# Designing a minibinder for a Micrococcaceae response regulator

How does a small helical protein grip a surface that is partly oily and partly charged? The target, a response regulator from Micrococcaceae (possibly just one domain of it), presents nonpolar side chains and exposed glycines among acidic, basic and amide groups. A binder has to cover the nonpolar parts without stranding polar groups that it takes away from water.

Target sequence: MRKTAVIIDDDLDVRGLIQGILVNAGLEVHAADSGAAGVEAVRRHGPDIIVLDFGLPDFNGVEAARRIRGFSSAPILMLTGHEDLADTPFAAGIHDLMAKPFSPRELRLRVEKLLSSDEQTGMQPD

Starting binder, 64 residues: MSELEREYEKDREEMRKIIETMLKLYPKDTERIWKSGPRMVEKELGPYGAEIFKEEFKRVRKKQ

Predicted starting complex, target first:
């Protein structure tokens, strides 16, 4: 079965590029242009992976991830510029970070790794 | 052919397929990306990726 992704990024051109990369990699892709729209898209589509930009127009990507975790366990790959992430993607349930600039190959491989990483996320809870 | 040339050819091939997919499924967005210029692509993909995008986009457009 084809896996589904939700992309959350407010830049129309960046969304288009990431959509092209992921569709070419065999995923069904849905896109959102804000944090709020992204949270709704995740709820609506129940994706297998979420690609989430840090810089969103309404609230940042860490807050979007926190809201998503209220109802979804799908892996989140956060895209970030040079600034940081002074705090804790782990606390928000973010599974991996990818810095810009990135290659299509790296994005594809990171997404594929997260989609296949149930064994890694199967670490024992307390 | 050197290993670097083989990797470059693989990167070109993957990029061409990505651009073909973008034009097929998201033609308006793809034309906008091209019109805004490779500078946005360079920010997102770096100079190596942007050069490949530019060259492969021209080739795909020419074959249409």
């Amino acid at each position: 079965m084809r896996k589904t992704a939700v992309i959350i990024d407010d830049d129309l051109d960046v969304r288009g590029l990431i959509q092209g990369i992921l569709v070419n990699a065999g995923l069904e892709v849905h896109a959102a242009d804000s944090g709020a729209a992204g949270v709704e898209a995740v709820r609506r589509h129940g994706p297998d992976i979420i690609v989430l930009d840090f810089g969103l127009p309404d609230f940042n990507g860490v807050e979007a991830a926190r809201r998503i975790r209220g109802f979804s366990s799908a892996p989140i790959l956060m895209l970030t510029g040079h600034e940081d992430l002074a705090d804790t993607p782990f606390a928000a349930g973010i599974h991996d970070l990818m810095a810009k600039p990135f290659s299509p190959r790296e994005l594809r491989l990171r997404v594929e790794k997260l989609l296949s990483s149930d064994e890694q996320t199967g670490m024992q809870p307390d | 052919m050197s290993e670097l040339e083989r990797e470059y050819e693989k990167d070109r091939e993957e990029m061409r397929k990505i651009i073909e997919t973008m034009l097929k499924l998201y033609p308006k967005d793809t034309e906008r990306i091209w019109k805004s210029g490779p500078r946005m692509v360079e920010k997102e993909l770096g100079p190596y990726g942007a050069e490949i995008f530019k060259e492969e986009f021209k080739r795909v457009r020419k074959k249409q």

All the structures and binding outcomes here come from computer modelling, and none has been measured. Each round makes a mutation in the running best and is compared with it.

## Binder helix 1 and the loop beyond it

What happens when Met22Gly removes a side chain from helix 1? The design ranks lower, and the starting binder remains the running best. Met22 lies against the target's Leu17 and Gly20, whereas the variant cannot be placed reliably on the target. Losing that nonpolar cover probably matters, and glycine may also loosen the helix.

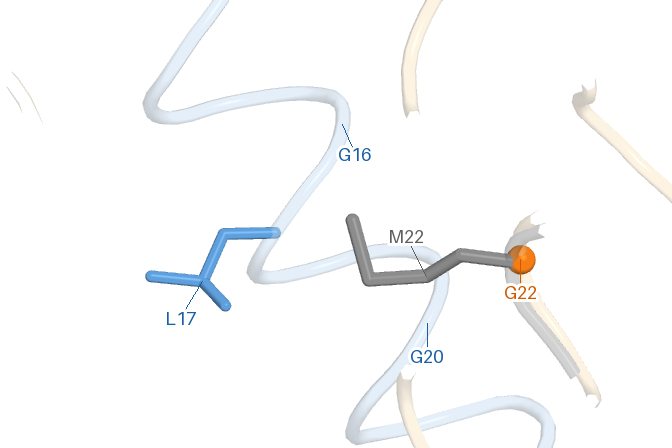
Met22Gly near the target's Gly16, Leu17 and Gly20, with the old side chain gray, the new residue orange and target residues blue. Throughout, dashed lines are the polar contacts of just the one model drawn; only those that persist from model to model count as bonds in the text.

How does Tyr26Phe, in the following loop, fare? The modelled interaction gets stronger, and Phe26 is carried forward. Tyrosine rests on the target's Gln19 and Val23, while phenylalanine settles against Gly16. The binder's Lys17 also gains a backbone hydrogen bond with the target's Asn24. Without its hydroxyl, the ring may sit more easily on the bare helix surface that a glycine leaves.

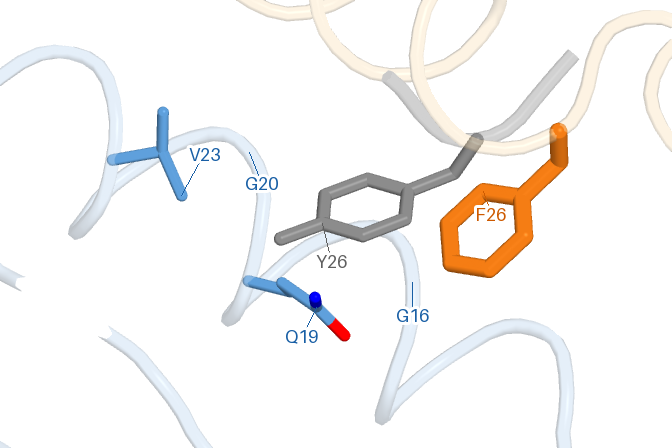
Tyr26Phe beside the target's Gly16, Gln19, Gly20 and Val23.

Does Thr21Val, another loss of a hydroxyl, make a difference? The ranking hardly moves, so threonine stays. Thr21 touches the target's Gly20, Val23 and Asn24 and hydrogen-bonds to Asn24. Valine keeps contact with Val23 and Asn24 but cannot make that bond, which therefore seems dispensable.

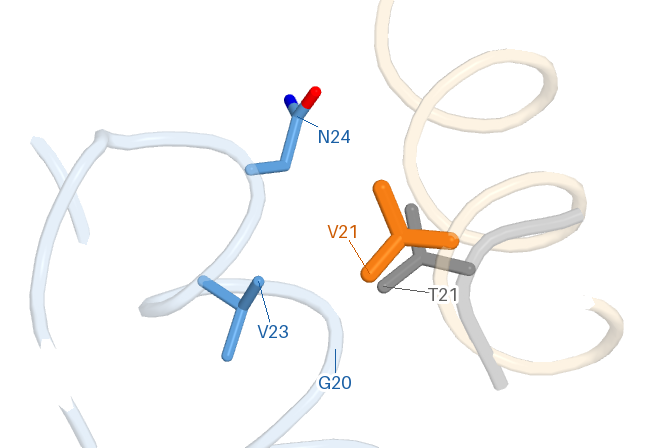
Thr21Val with the target's Gly20, Val23 and Asn24.

What about Ile18Asn, in the same helix? This design ranks far lower. Ile18 nestles among the target's Gly20, Ile21 and Pro104, and with asparagine the binding arrangement becomes uncertain. An amide in this nonpolar hollow would probably give up water without finding replacement hydrogen bonds.

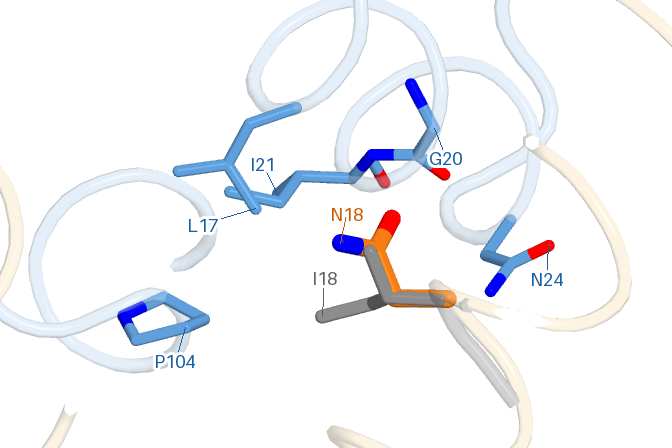
Ile18Asn, laid onto the earlier design's pose, with the target's Leu17, Gly20, Ile21, Asn24 and Pro104.

And Ile18Val? The modelled interaction is essentially unchanged, and Ile18 is retained. Valine, one carbon smaller, still meets the target's Gly20 and Ile21 but no longer reaches Pro104, which the binder's Glu14 now touches. The hollow appears to tolerate a little less bulk if the side chain stays nonpolar.

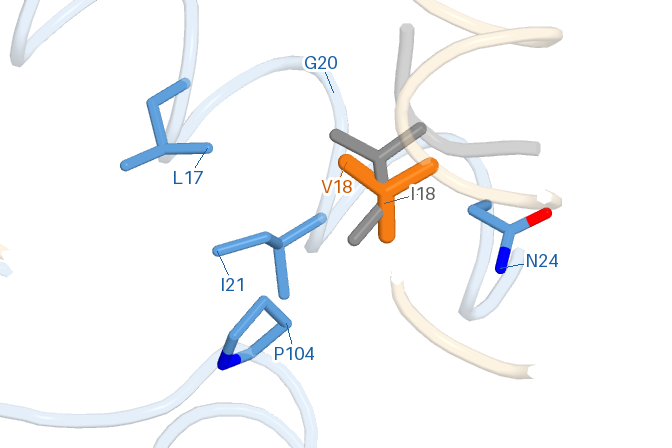
Ile18Val among the target's Leu17, Gly20, Ile21, Asn24 and Pro104.

What does a charge reversal, Glu14Arg, do a turn earlier? The modelled interaction gets much weaker. Glu14 forms a salt bridge with the target's Arg108, while the variant has no dependable placement. With the target's Arg105 also nearby, repulsion between positive charges is a likely cause.

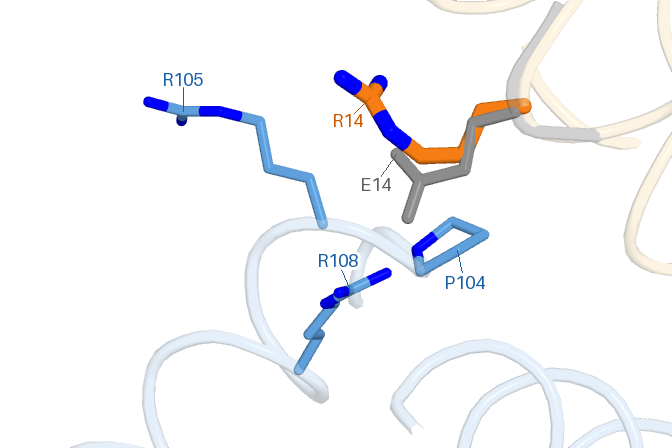
Glu14Arg facing the target's Pro104, Arg105 and Arg108.

## Along the target's Phe102 loop and the adjoining hollow

How does Gly46Leu, in the loop after binder helix 2, compare? It ranks lower. Gly46 only grazes the target's Pro101, and leucine adds no more than a brush with Phe102. The contacts say little about why, but glycine can adopt backbone angles that strain other residues, and this turn may need them.

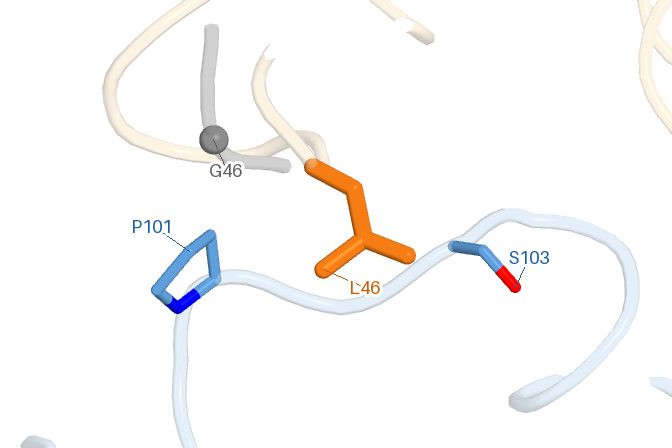
Gly46Leu near the target's Pro101 and Ser103.

What comes of Glu44Val, near the end of helix 2? The design ranks higher and becomes the running best, carrying Phe26 and Val44. Glutamate touches the target's Val14 and forms a salt bridge with Lys100. Valine gives up Lys100, keeps Val14 and adds contact with Leu17 and Phe102, while the backbone-to-backbone hydrogen bond with Phe102 survives. Filling this nonpolar patch seems worth more than the charge pair, as can happen when a salt bridge competes with water.

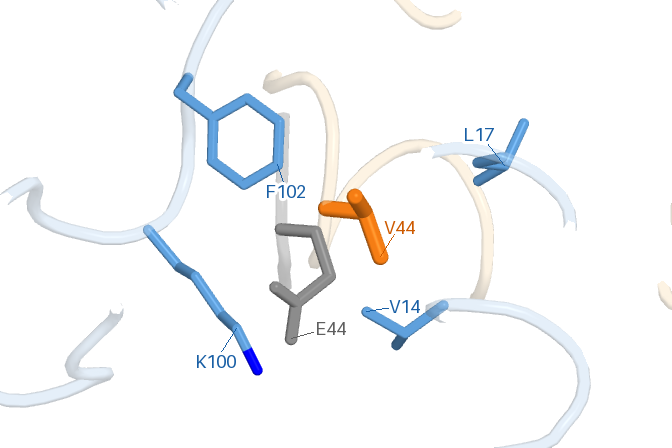
Glu44Val with the target's Val14, Leu17, Lys100 and Phe102.

Back on helix 1, what follows from Ile18Trp? The ranking drops sharply. In the running best, Ile18 contacts the target's Gly20, Ile21, Asn24 and Pro104, but no trustworthy arrangement emerges with tryptophan. Its rigid double ring is probably too large for the hollow.

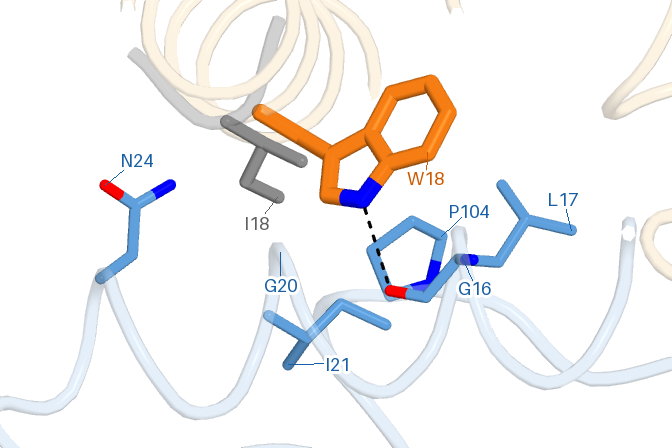
Ile18Trp with the target's Gly16, Leu17, Gly20, Ile21, Asn24 and Pro104.

How does the binder's loop respond to Gly46Glu? The modelled interaction becomes far weaker. Where glycine skims the target's Pro101, glutamate presses against Pro101, Phe102 and Ser103 and gains a backbone hydrogen bond with Phe102. More contact need not mean a better design. Since leucine also ranks lower, the loss of glycine's flexibility may be the shared cost, with an unpaired charge perhaps adding to it here.

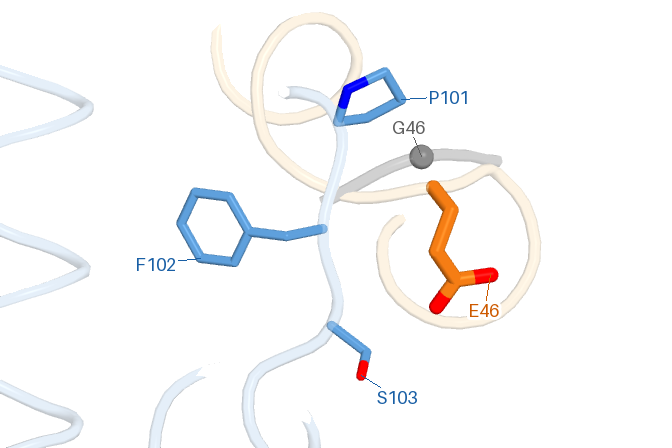
Gly46Glu against the target's Pro101, Phe102 and Ser103.

Where does Ile18Phe leave the design? It ranks much lower. Isoleucine's fit against the target's Gly20, Ile21, Asn24 and Pro104 again gives way to an uncertain placement. Taken with valine, asparagine and tryptophan, this suggests that the hollow needs a side chain that is both nonpolar and compact.

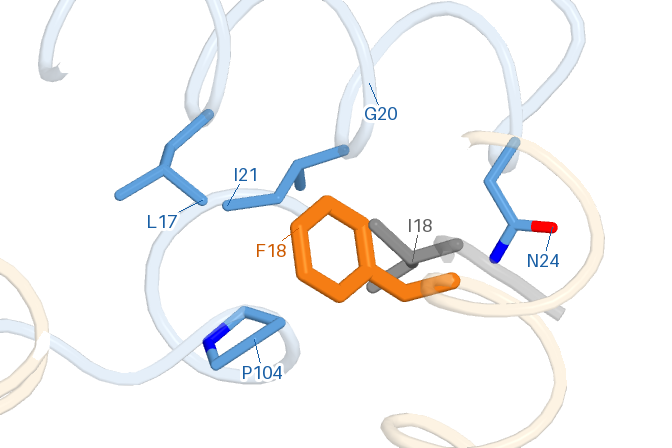
Ile18Phe with the target's Leu17, Gly20, Ile21, Asn24 and Pro104.

Does Lys43Arg, on helix 2, alter anything? The two designs rank about level, and lysine stays. Lys43 makes only glancing contact with the target's Lys100 and Pro101, and arginine adds an equally faint approach to Asp11. The swap preserves the charge at a position that seems peripheral.

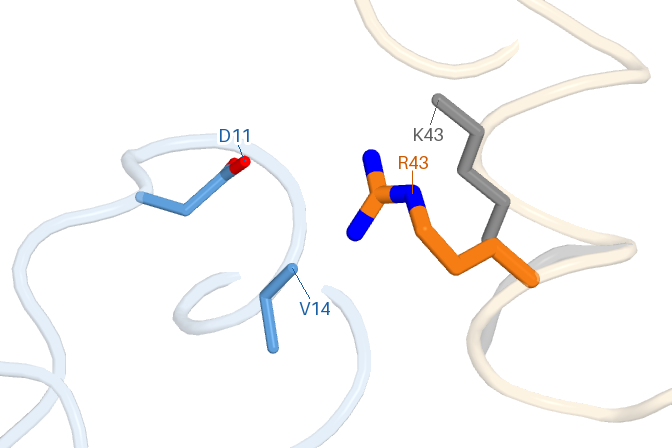
Lys43Arg near the target's Asp11 and Val14.

## The edge at the target's Arg105 and Arg108

What if Glu14Leu removes a charge from helix 1? The modelled interaction holds steady, so the running best keeps Glu14. The salt bridge with the target's Arg108 disappears, and leucine leans on Pro104 and Arg105, whose side chain has a nonpolar stem. Those contacts may compensate. The arginine variant's fall thus looks more like a penalty for positive charge than for a missing bridge.

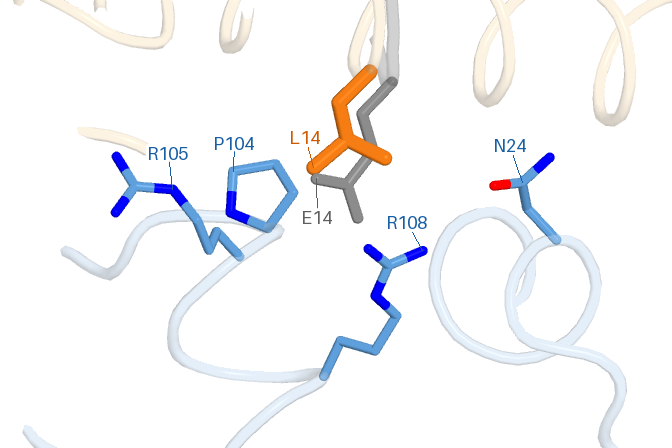
Glu14Leu with the target's Asn24, Pro104, Arg105 and Arg108.

And if Glu14Asp keeps the charge on a shorter side chain? The design ranks lower. Aspartate pairs with the target's Arg105 instead of Arg108, while the binder's Met15 loses the target's Pro104 and its Ile33 loses the target's Leu17. Aspartate has less reach and suits a helix less well than glutamate or leucine, and either could explain the decline.

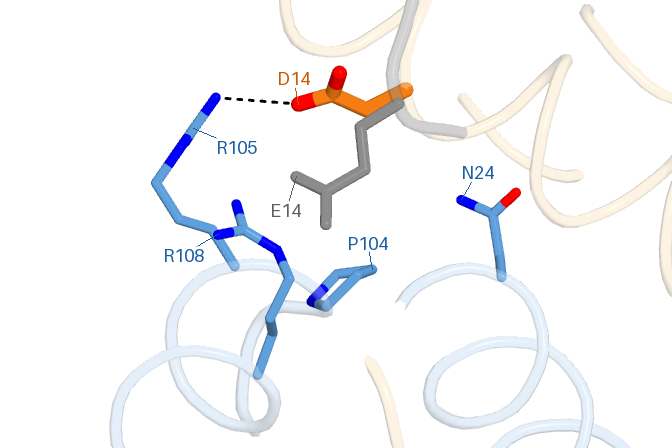
Glu14Asp with the target's Asn24, Pro104, Arg105 and Arg108.

What is the effect of Glu7Gln, early in helix 1? The ranking is much the same, and the mutation is not kept. Glutamate only brushes the target's Arg105, while neutral glutamine rests against it. Neither the charge nor the closer contact seems to count for much this far out.

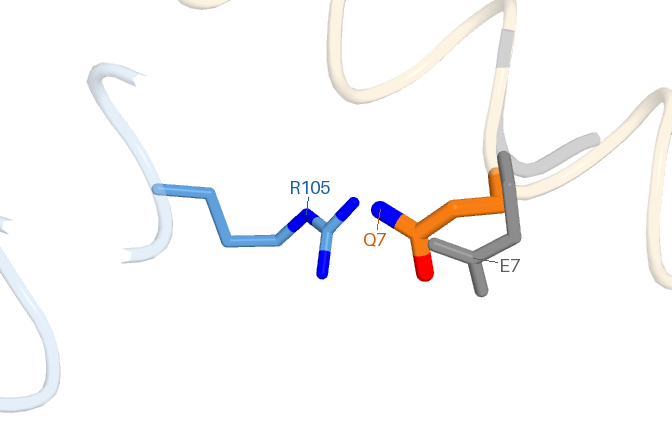
Glu7Gln beside the target's Arg105.

## Binder helix 3 and the rim at the target's Asn24

What does Gly49Ala do in helix 3? The modelled interaction strengthens, and Ala49 joins Phe26 and Val44 in the running best. Neither glycine nor alanine here makes lasting contact with the target. Elsewhere, the binder's Lys17 and Thr21 regain hydrogen bonds with the target's Asn24, while some nonpolar contacts along helix 1 lapse. These shifts do not clearly explain the gain, but alanine favors helices and may steady the binder's own fold.

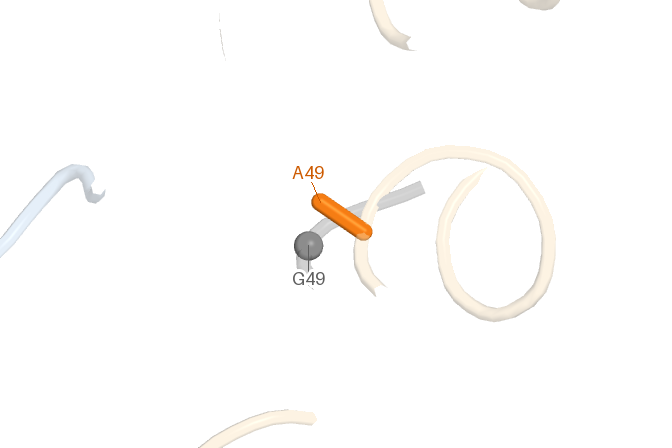
Gly49Ala, with no target residue close enough to be drawn.

How does Lys17Ala, on helix 1, turn out? It makes no appreciable difference to the ranking, and lysine remains. The hydrogen bond with the target's Asn24 uses the binder's backbone, so alanine makes it too. The long, charged side chain appears to contribute little.

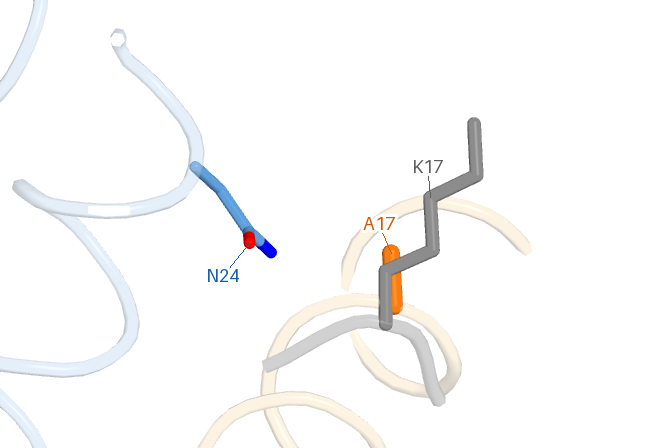
Lys17Ala next to the target's Asn24.

What about Thr21Ile, a turn further along? The modelled interaction is about as strong as before, and Thr21 stays. Isoleucine keeps threonine's contacts with the target's Gly20 and Val23 and replaces the hydrogen bond to Asn24 with simple contact. As with valine, this rim position seems to accept a branched side chain with or without a hydroxyl.

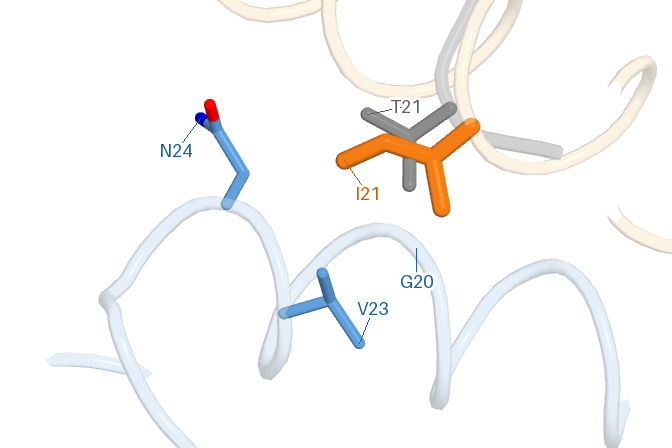
Thr21Ile with the target's Gly20, Val23 and Asn24.

## What this target wants from a binder

The best design overall is Tyr26Phe/Glu44Val/Gly49Ala. It ranks far higher than the starting binder, and its interface is predicted with confidence.

Final sequence: MSELEREYEKDREEMRKIIETMLKLFPKDTERIWKSGPRMVEKVLGPYAAEIFKEEFKRVRKKQ

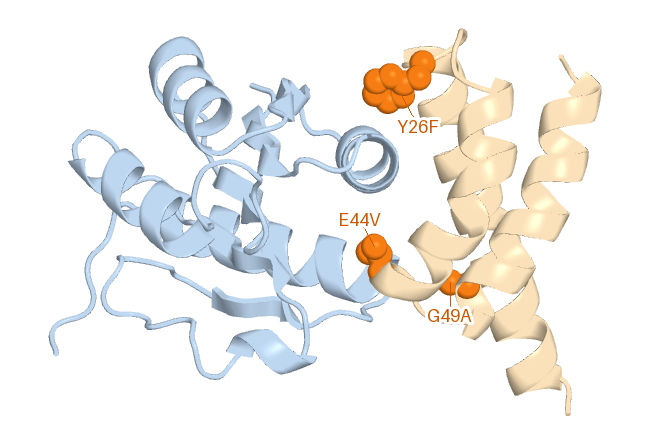
The whole final complex, with the target pale blue, the binder pale orange and the side chains that differ from the start as orange spheres.

The predictions favor nonpolar cover across the middle of the site. Binder position 18 calls for isoleucine or valine against the target's Gly20 and Ile21. The binder's Met22 covers the target's Gly16 and Leu17, with its Phe26 also over Gly16. At position 44, valine is preferred to glutamate against the target's Val14, Leu17 and Phe102, with the backbone hydrogen bond to Phe102 intact. The binder's Met40 and Leu45 extend this patch, and its Arg32 and Ser36 make polar contacts with the target's Asp13, though these positions are untested.

The edges allow more choice. Binder position 14 takes glutamate or leucine, position 21 takes threonine, valine or isoleucine, and positions 7, 17 and 43 tolerate the swaps tried. Within the binder's own framework, the predictions favor glycine at loop position 46 and alanine at helix position 49.

They argue against an amide or an aromatic ring at binder position 18, glycine at 22, arginine or aspartate at 14, and leucine or glutamate at 46, even where the new side chain touches more of the target.